# Mutating a minibinder against a nucleoside 2-deoxyribosyltransferase

A tyrosine near the end of the target chain meets the starting binder in two ways, through a backbone hydrogen bond with a strand and through packing against a helix. The target is a nucleoside 2-deoxyribosyltransferase from unclassified Chloroflexota, and the binder is a 67-residue miniprotein. All structures and outcomes here are computed, not measured in an assay.

Target sequence: MRLYIAGPLFTPYHRAFHSENVRRLREAGHKCFVPQEQEHNKQREAIRQAGGAPSEGFDVRLAEAVFEVDMIGVRGANAVVALLDDPDVSSGTSCEMGIFYELALHNPAKKGILGILTDERPRLRDAGGVGESINFFTLGCVLKRGAIYPSVEGVIEHLARWQEELEREGVLREGSEDDALSQYFR

Starting binder: GEVWNVPLVLPDEDGEDKAFVFVTVTIDDDGNETFKIRYIANGEEKEPSPAMREQIIKFARKVVASL

Modelled complex:
Amino acid sequence: MRLYIAGPLFTPYHRAFHSENVRRLREAGHKCFVPQEQEHNKQREAIRQAGGAPSEGFDVRLAEAVFEVDMIGVRGANAVVALLDDPDVSSGTSCEMGIFYELALHNPAKKGILGILTDERPRLRDAGGVGESINFFTLGCVLKRGAIYPSVEGVIEHLARWQEELEREGVLREGSEDDALSQYFR
Amino acid sequence: GEVWNVPLVLPDEDGEDKAFVFVTVTIDDDGNETFKIRYIANGEEKEPSPAMREQIIKFARKVVASL
């Protein structure tokens, strides 16, 4: 299946955890769109480290290119796998999940969103009965058409069931379509 | 009409590492396609050859058809 990999990548620990989860998902036969592996995202990071934009209106044009490449990932995916280990789900991740949820309502080749949540701190914060640990709308996008697992193991098992459903329904397209999207989904 | 934007990365024609390409596909109400291509290599915007332009258009069409 084609998977959109969502969630925070700003710390070495998040990056290492994503890399291991993606490795296991690829070993299970899935093609993954990983935003940080996309060349436009790497170019954005390189410019940030250099302290500015290299040309007039470059920040706007690069932001547009990053958005459009990520939208190819969201539109091209059969499912989203989201890392939820963050104090709050980022606004970008939440937007991607909301867009994918709506697309999945109208496209039988799209199943839903699977979350990975290993961080116990959200549950400990809620033990006092104050506030929500995950935004209820964001949580709804996952739970209505998917599930949350403590590890990628449960995600792999769930994806195996979804893949079997897609194959049985004749809507999983591999080969020539994978070739067209192979720059984005590896 | 529809507008699709397809950012992609290709090997540059001159053997450089990468060309960053941004294709805008416009489909009018009659179904006619038009293509605007921005081709950037070595930090410099340039015009791709007719052969490279043809390859870029074919790729962009396949991406749009896959979405």
């Amino acid at each position: 299946m084609r998977l959109y990999i969502a969630g925070p990548l700003f710390t070495p620990y998040h990056r290492a955890f994503h890399s291991e989860n993606v490795r296991r998902l690829r070993e299970a036969g899935h093609k993954c769109f990983v935003p940080q592996e996309q060349e436009h995202n790497k170019q954005r990071e390189a410019i940030r480290q250099a302290g500015g934009a290299p040309s007039e209106g470059f920040d706007v044009r690069l932001a547009e290119a990053v958005f459009e490449v990520d939208m190819i990932g969201v539109r091209g995916a059969n499912a989203v796998v989201a890392l939820l280990d963050d104090p709050d789900v980022s606004s970008g991740t939440s937007c991607e999940m909301g867009i994918f949820y709506e697309l999945a309502l109208h496209n039988p080749a799209k199943k839903g969103i699977l979350g990975i949540l290993t961080d116990e701190r959200p549950r400990l914060r809620d033990a006092g009965g104050v506030g929500e640990s995950i935004n209820f709308f964001t949580l709804g996008c996952v739970l209505k058409r998917g599930a949350i697992y403590p590890s990628v193991e449960g995600v792999i098992e769930h994806l195996a069931r979804w893949q079997e459903e897609l194959e049985r329904e004749g809507v999983l397209r591999e080969g020539s379509e994978d070739d067209a999207l192979s720059q984005y989904f590896r | 009409g529809e507008v699709w934007n397809v950012p992609l990365v290709l090997p540059d024609e001159d053997g450089e590492d990468k060309a960053f390409v941004f294709v805008t596909v416009t489909i009018d109400d009659d179904g006619n396609e038009t293509f605007k291509i921005r081709y950037i290599a070595n930090g410099e915007e340039k015009e791709p050859s007719p052969a490279m332009r043809e390859q870029i258009i074919k790729f962009a069409r396949k991406v749009v058809a896959s979405l």

Mutations are always in the binder. Each variant is built on the template, the best design so far, and compared with it.

## V63L + L67E

Val63, in the binder's helix, touches target Tyr184, while terminal Leu67 rests against target Ile72, Arg75 and Leu181. The pair appears highly detrimental to predicted binding, and no reliable pose emerges. A charge on this largely hydrophobic patch is a plausible cause. The starting design remains the template.

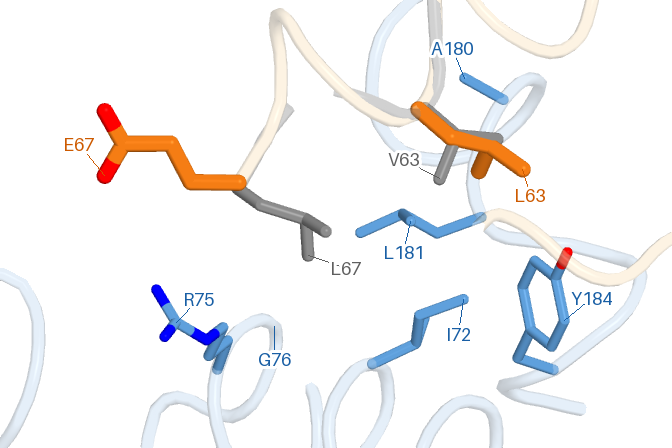
V63L + L67E laid onto the template's pose near target Ile72, Leu181 and Tyr184, with old side chains gray, new ones orange and target residues blue. The close-ups each come from a single predicted structure, whose polar contacts are dashed; a bond that most other predictions lack is treated as absent in the text.

## I57E + S66A

In the helix, Ile57 has no consistent target contact, and Ser66 touches target Leu181. With both mutations, modelled binding appears enhanced. Ala66 meets target Glu177 as well as Leu181, while Glu57 stays off the interface. Alanine's helix preference and nonpolar methyl group may help, though neither mutation is isolated. Both enter the template.

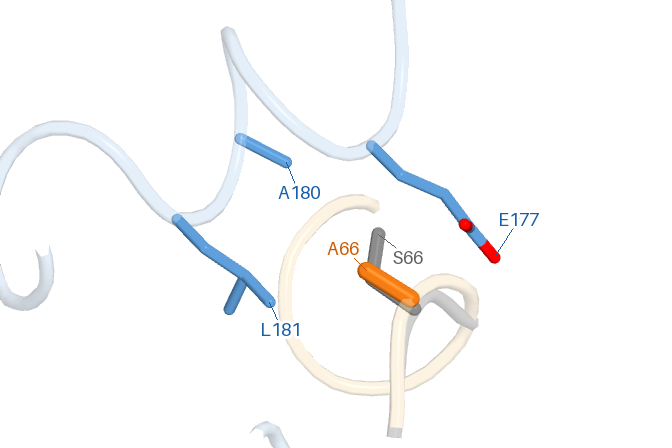
S66A beside target Glu177, Ala180 and Leu181.

## L8A + E45R

Leu8, in the first strand, grazes target His40, Gln183 and Tyr184, and loop residue Glu45 brushes target Arg61. Grafting these mutations onto the template improves its predicted grip. Ala8 remains peripheral, Arg45 brings a like charge near target Arg61, and binder Phe59 now packs against target Gln183 and Tyr184. The mutated residues' own contacts do not explain the gain, which may be indirect. Both carry forward.

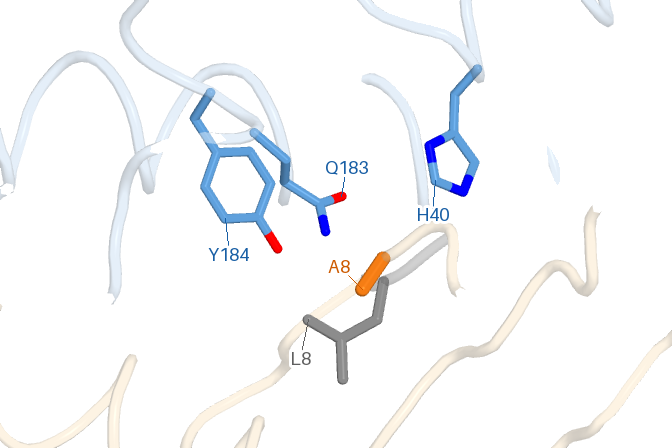
L8A near target His40, Gln183 and Tyr184.

## N5Q + R38V

First-strand Asn5 hydrogen-bonds to target Glu68, and third-strand Arg38 lies against target Arg61 despite their like charges. These mutations in the binder weaken predicted binding. The pose shifts, Gln5 touches target Glu68 without the hydrogen bond, and Val38 loses contact. These losses may outweigh any relief of repulsion. The template stands.

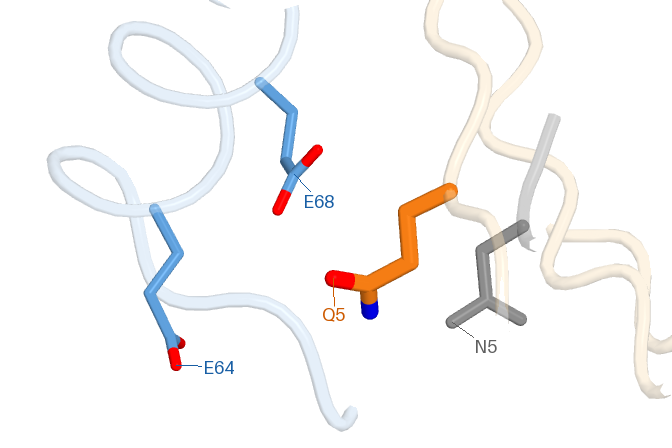
N5Q beside target Glu64 and Glu68.

## P7L + R45M

First-strand Pro7 nestles against target Ala65, Glu68 and Val69 and makes a backbone hydrogen bond to target Tyr184. Arg45 lies near target Arg61. This variant is predicted to bind far more loosely. Leu7 keeps the hydrogen bond but trades target Glu68 for Ile47, and binder Phe20 leaves target Glu39 and His40. Met45 only skims target Gln49 and Ala50. The bulkier leucine may displace the sheet. Neither mutation is kept.

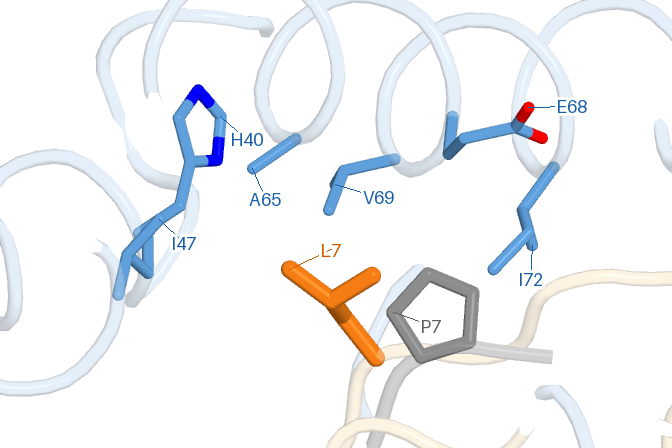
P7L among target Ile47, Ala65, Glu68 and Val69.

## R45K + F59S

Arg45 neighbors target Arg61, and helical Phe59 contacts target Gln183 and Tyr184. Where both mutations are made, predicted affinity drops sharply, with no dependable pose. Since lysine preserves the charge, lost aromatic packing seems the likelier cause. The template is unchanged.

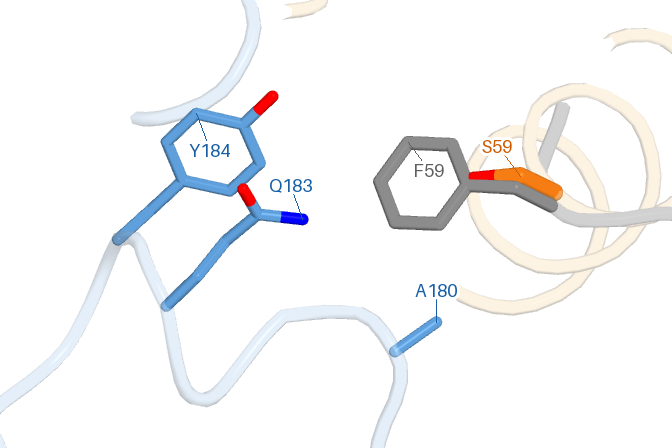
F59S near target Ala180, Gln183 and Tyr184.

## F22N + F59T

Second-strand Phe22 covers target Glu64, Ala65 and Glu68, while Phe59 meets target Gln183 and Tyr184. The pair appears detrimental to modelled binding. Neither replacement holds a steady contact, and binder Asn5 loses its hydrogen bond. Small polar groups probably cannot fill the space the rings occupy. Both are dropped.

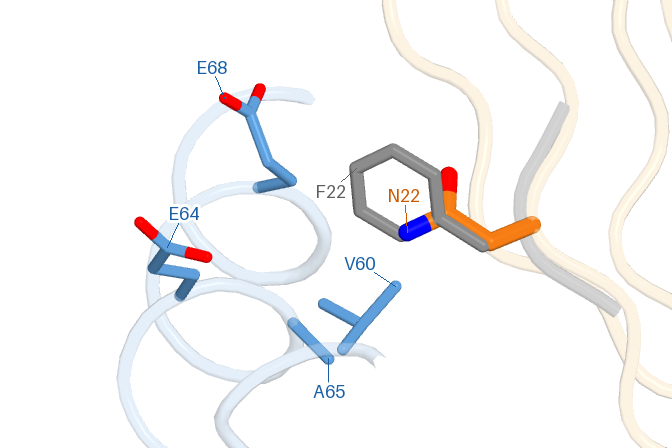
F22N opposite target Glu64, Ala65 and Glu68.

## P7F + A66H

Pro7 sits against target Ala65, Glu68 and Val69, and Ala66 against target Glu177 and Leu181. With these mutations, predicted binding appears greatly diminished. The binder cannot be placed confidently, and either ring might crowd its site. The template stays.

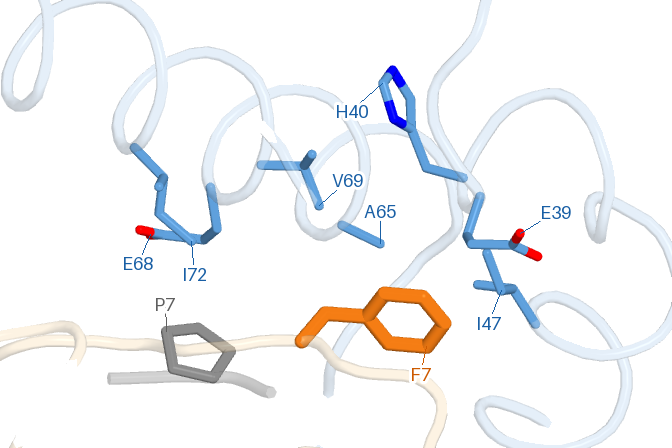
P7F among target His40, Ala65, Glu68 and Val69.

## N5H + P7L

Asn5 and Pro7 both touch target Glu68, the former with a hydrogen bond. Grafting this pair onto the template greatly loosens its predicted grip, leaving no trustworthy pose. Leucine at position 7 again falls under suspicion, though histidine may also disrupt the hydrogen bond. Neither carries forward.

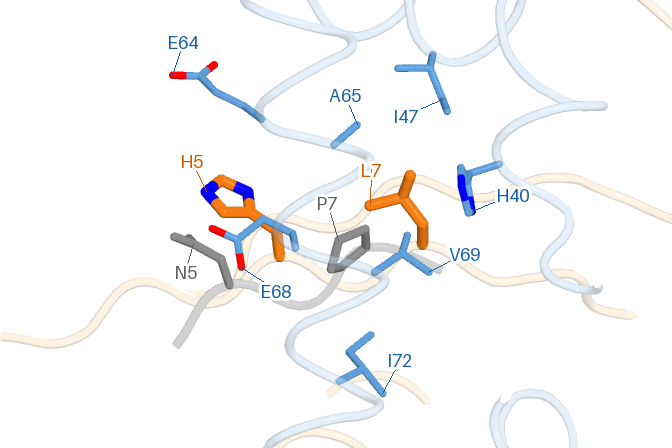
N5H + P7L near target Glu64, Ala65, Glu68 and Val69.

## P7S + V9I

Pro7 and Val9 make backbone hydrogen bonds to target Tyr184 and Gln183, respectively, and Val9 also touches target Glu39. These first-strand mutations severely weaken computed binding, and the pose is uncertain. Serine lacks proline's rigidity and nonpolar surface, which could unsettle the strand. The template is retained.

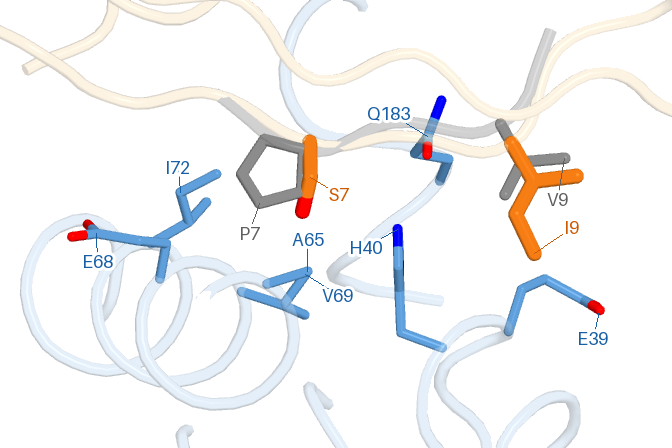
P7S + V9I laid onto the template's pose near target Glu39, Ala65, Val69 and Gln183.

## K18G + A66L

Second-strand Lys18 forms a salt bridge with target Glu39, and Ala66 meets target Glu177 and Leu181. This variant is expected to bind more loosely. The bridge disappears, Leu66 retains only target Leu181, and the pose shifts, taking binder Phe20 off target Glu39 and His40. Lost charge pairing and added bulk may both contribute. Neither mutation is adopted.

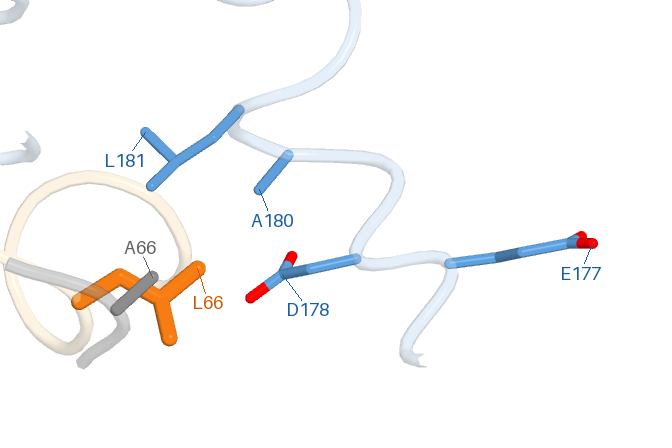
A66L beside target Glu177, Ala180 and Leu181.

## P7L + F59E

Pro7 and Phe59 both engage target Tyr184, through a backbone hydrogen bond and packing, respectively. Where these mutations are made, modelled affinity falls steeply and no clear pose results. Replacing a ring with a charge may compound a poor leucine fit. The template holds.

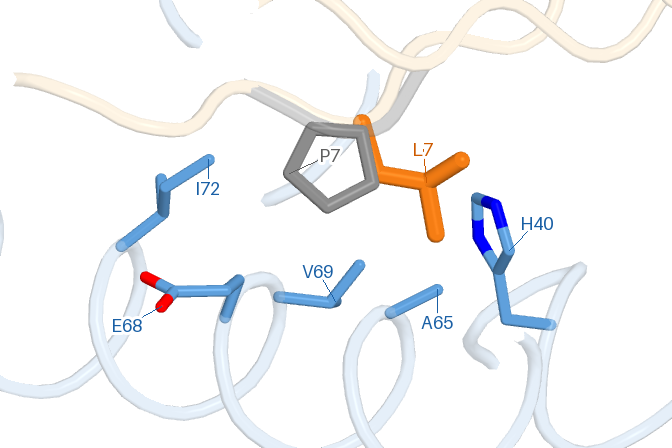
P7L laid onto the template's pose near target Ala65, Glu68 and Val69.

## A8G + F59Y

Ala8 lightly brushes target His40, Gln183 and Tyr184, and Phe59 leans on the latter two. The pair appears strongly detrimental to predicted binding. Without a reliable pose the cause is unclear, though glycine may loosen the strand or the added hydroxyl may fit poorly. Both are discarded.

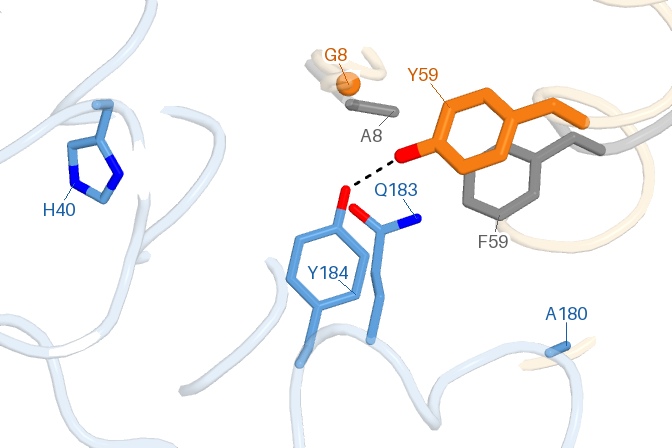
A8G + F59Y near target His40, Gln183 and Tyr184.

## P7Y + F59Y

Pro7 contacts target Ala65, Glu68 and Val69, and Phe59 contacts target Gln183 and Tyr184. With two tyrosines in their place, computed binding appears much diminished, and the pose is unresolved. Tyrosine probably cannot mimic proline's compact fit, although position 59 may contribute too. The template stays.

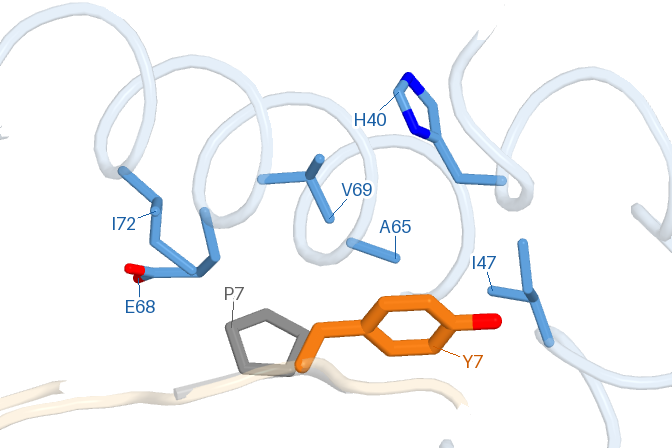
P7Y among target His40, Ala65, Glu68 and Val69.

## D14S + F20W

Loop residue Asp14 has no lasting target contact, while second-strand Phe20 lies on target Glu39, His40 and Gln43. Grafting in this pair improves the template's predicted grip. Trp20 keeps the same partners, binder Arg38 gains a salt bridge to target Glu64, and binder Phe59 leaves target Gln183. The broader indole may cover the patch better, and removing a negative charge may suit this glutamate-rich site. Both join the template.

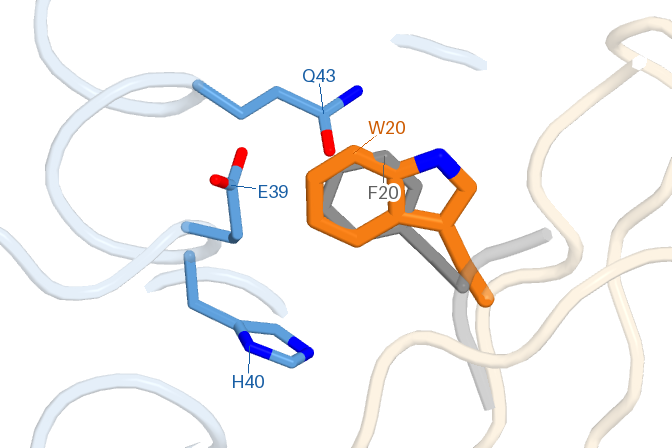
F20W against target Glu39, His40 and Gln43.

## V6A + L67M

First-strand Val6 just reaches target Ile72 and Tyr184, and Leu67 rests on target Ile72, Arg75 and Leu181. These mutations in the binder greatly weaken predicted binding, with no convincing pose. Alanine may destabilize the strand, or methionine may fit less well than branched leucine. Neither is kept.

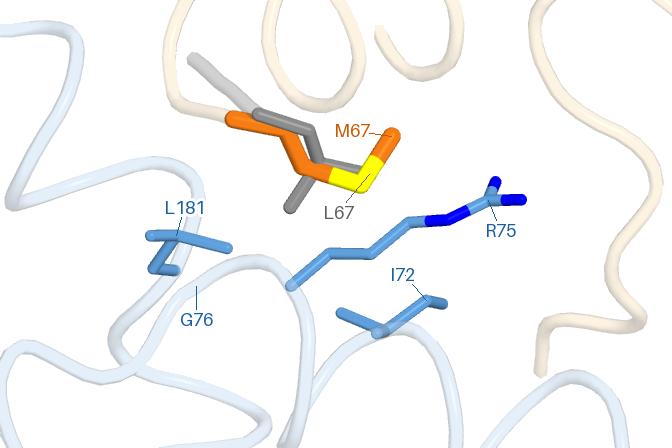
L67M beside target Ile72, Arg75 and Leu181.

## A8N + W20H

Ala8 skims target His40, Gln183 and Tyr184, while Trp20 covers target Glu39, His40 and Gln43. This variant is predicted to bind much more loosely, and its placement is uncertain. Histidine's smaller, more polar face could be responsible, as could asparagine's low strand preference. The template stands.

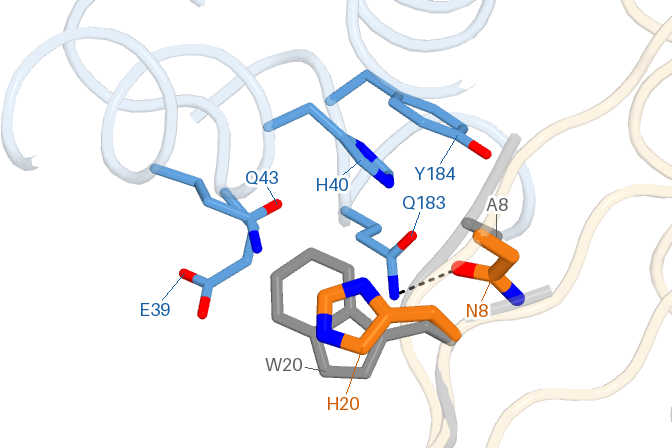
A8N + W20H near target Glu39, His40, Gln43 and Tyr184.

## K18M + A66G

Lys18 pairs with target Glu39, and Ala66 touches target Glu177 and Leu181. Where both are mutated, expected affinity plunges, and no reliable pose remains. Methionine cannot form the salt bridge and glycine tends to fray helices, so either could be responsible. Neither is retained.

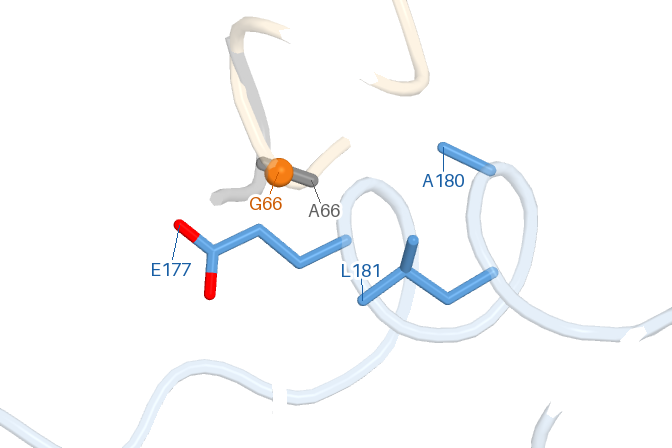
A66G laid onto the template's pose near target Glu177, Ala180 and Leu181.

## The resulting design

The best design carries L8A + D14S + F20W + E45R + I57E + S66A. Its interface is modelled with confidence, and its predicted binding is far better than that of the starting binder.

Final binder: GEVWNVPAVLPDESGEDKAWVFVTVTIDDDGNETFKIRYIANGERKEPSPAMREQIEKFARKVVAAL

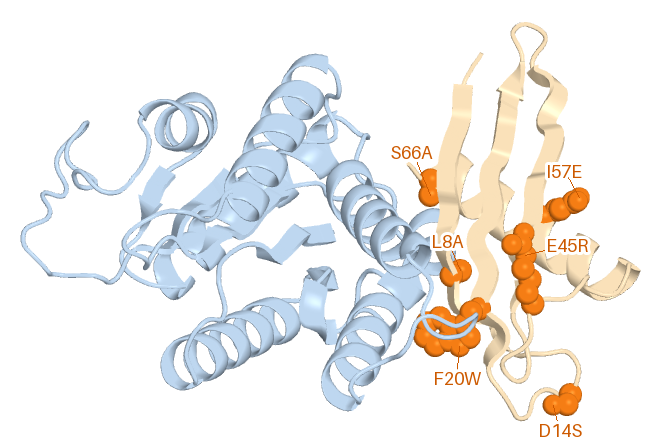
The whole final complex, with the target pale blue, the binder pale orange and side chains that differ from the start as orange spheres.

## What this target wants

Because every variant pairs two mutations, preferences at single positions are inferences. In the binder's first strand, the predictions favor compact Pro7 against target His40, Ala65, Glu68 and Val69, with Asn5 hydrogen-bonded to target Glu68. Binder Pro7 and Val9 add backbone hydrogen bonds to target Tyr184 and Gln183.

Across the sheet, they favor broad aromatic faces, with Trp20 on target Glu39, His40 and Gln43 and Phe22 on target Glu64, Ala65 and Glu68. Even polar side chains offer carbon surfaces for such packing. Positive Lys18 and Arg38 on the binder pair with target Glu39 and Glu64.

Along the binder's helix and tail, they favor nonpolar residues: Phe59, Val63 against target Tyr184, small Ala66 by target Leu181, and Leu67 on target Ile72, Arg75 and Leu181. They disfavor replacing binder Pro7, Lys18 or Leu67, making positions 20, 22 or 59 smaller and more polar, adding a hydroxyl at 59, and putting glycine or a bulky side chain at 66.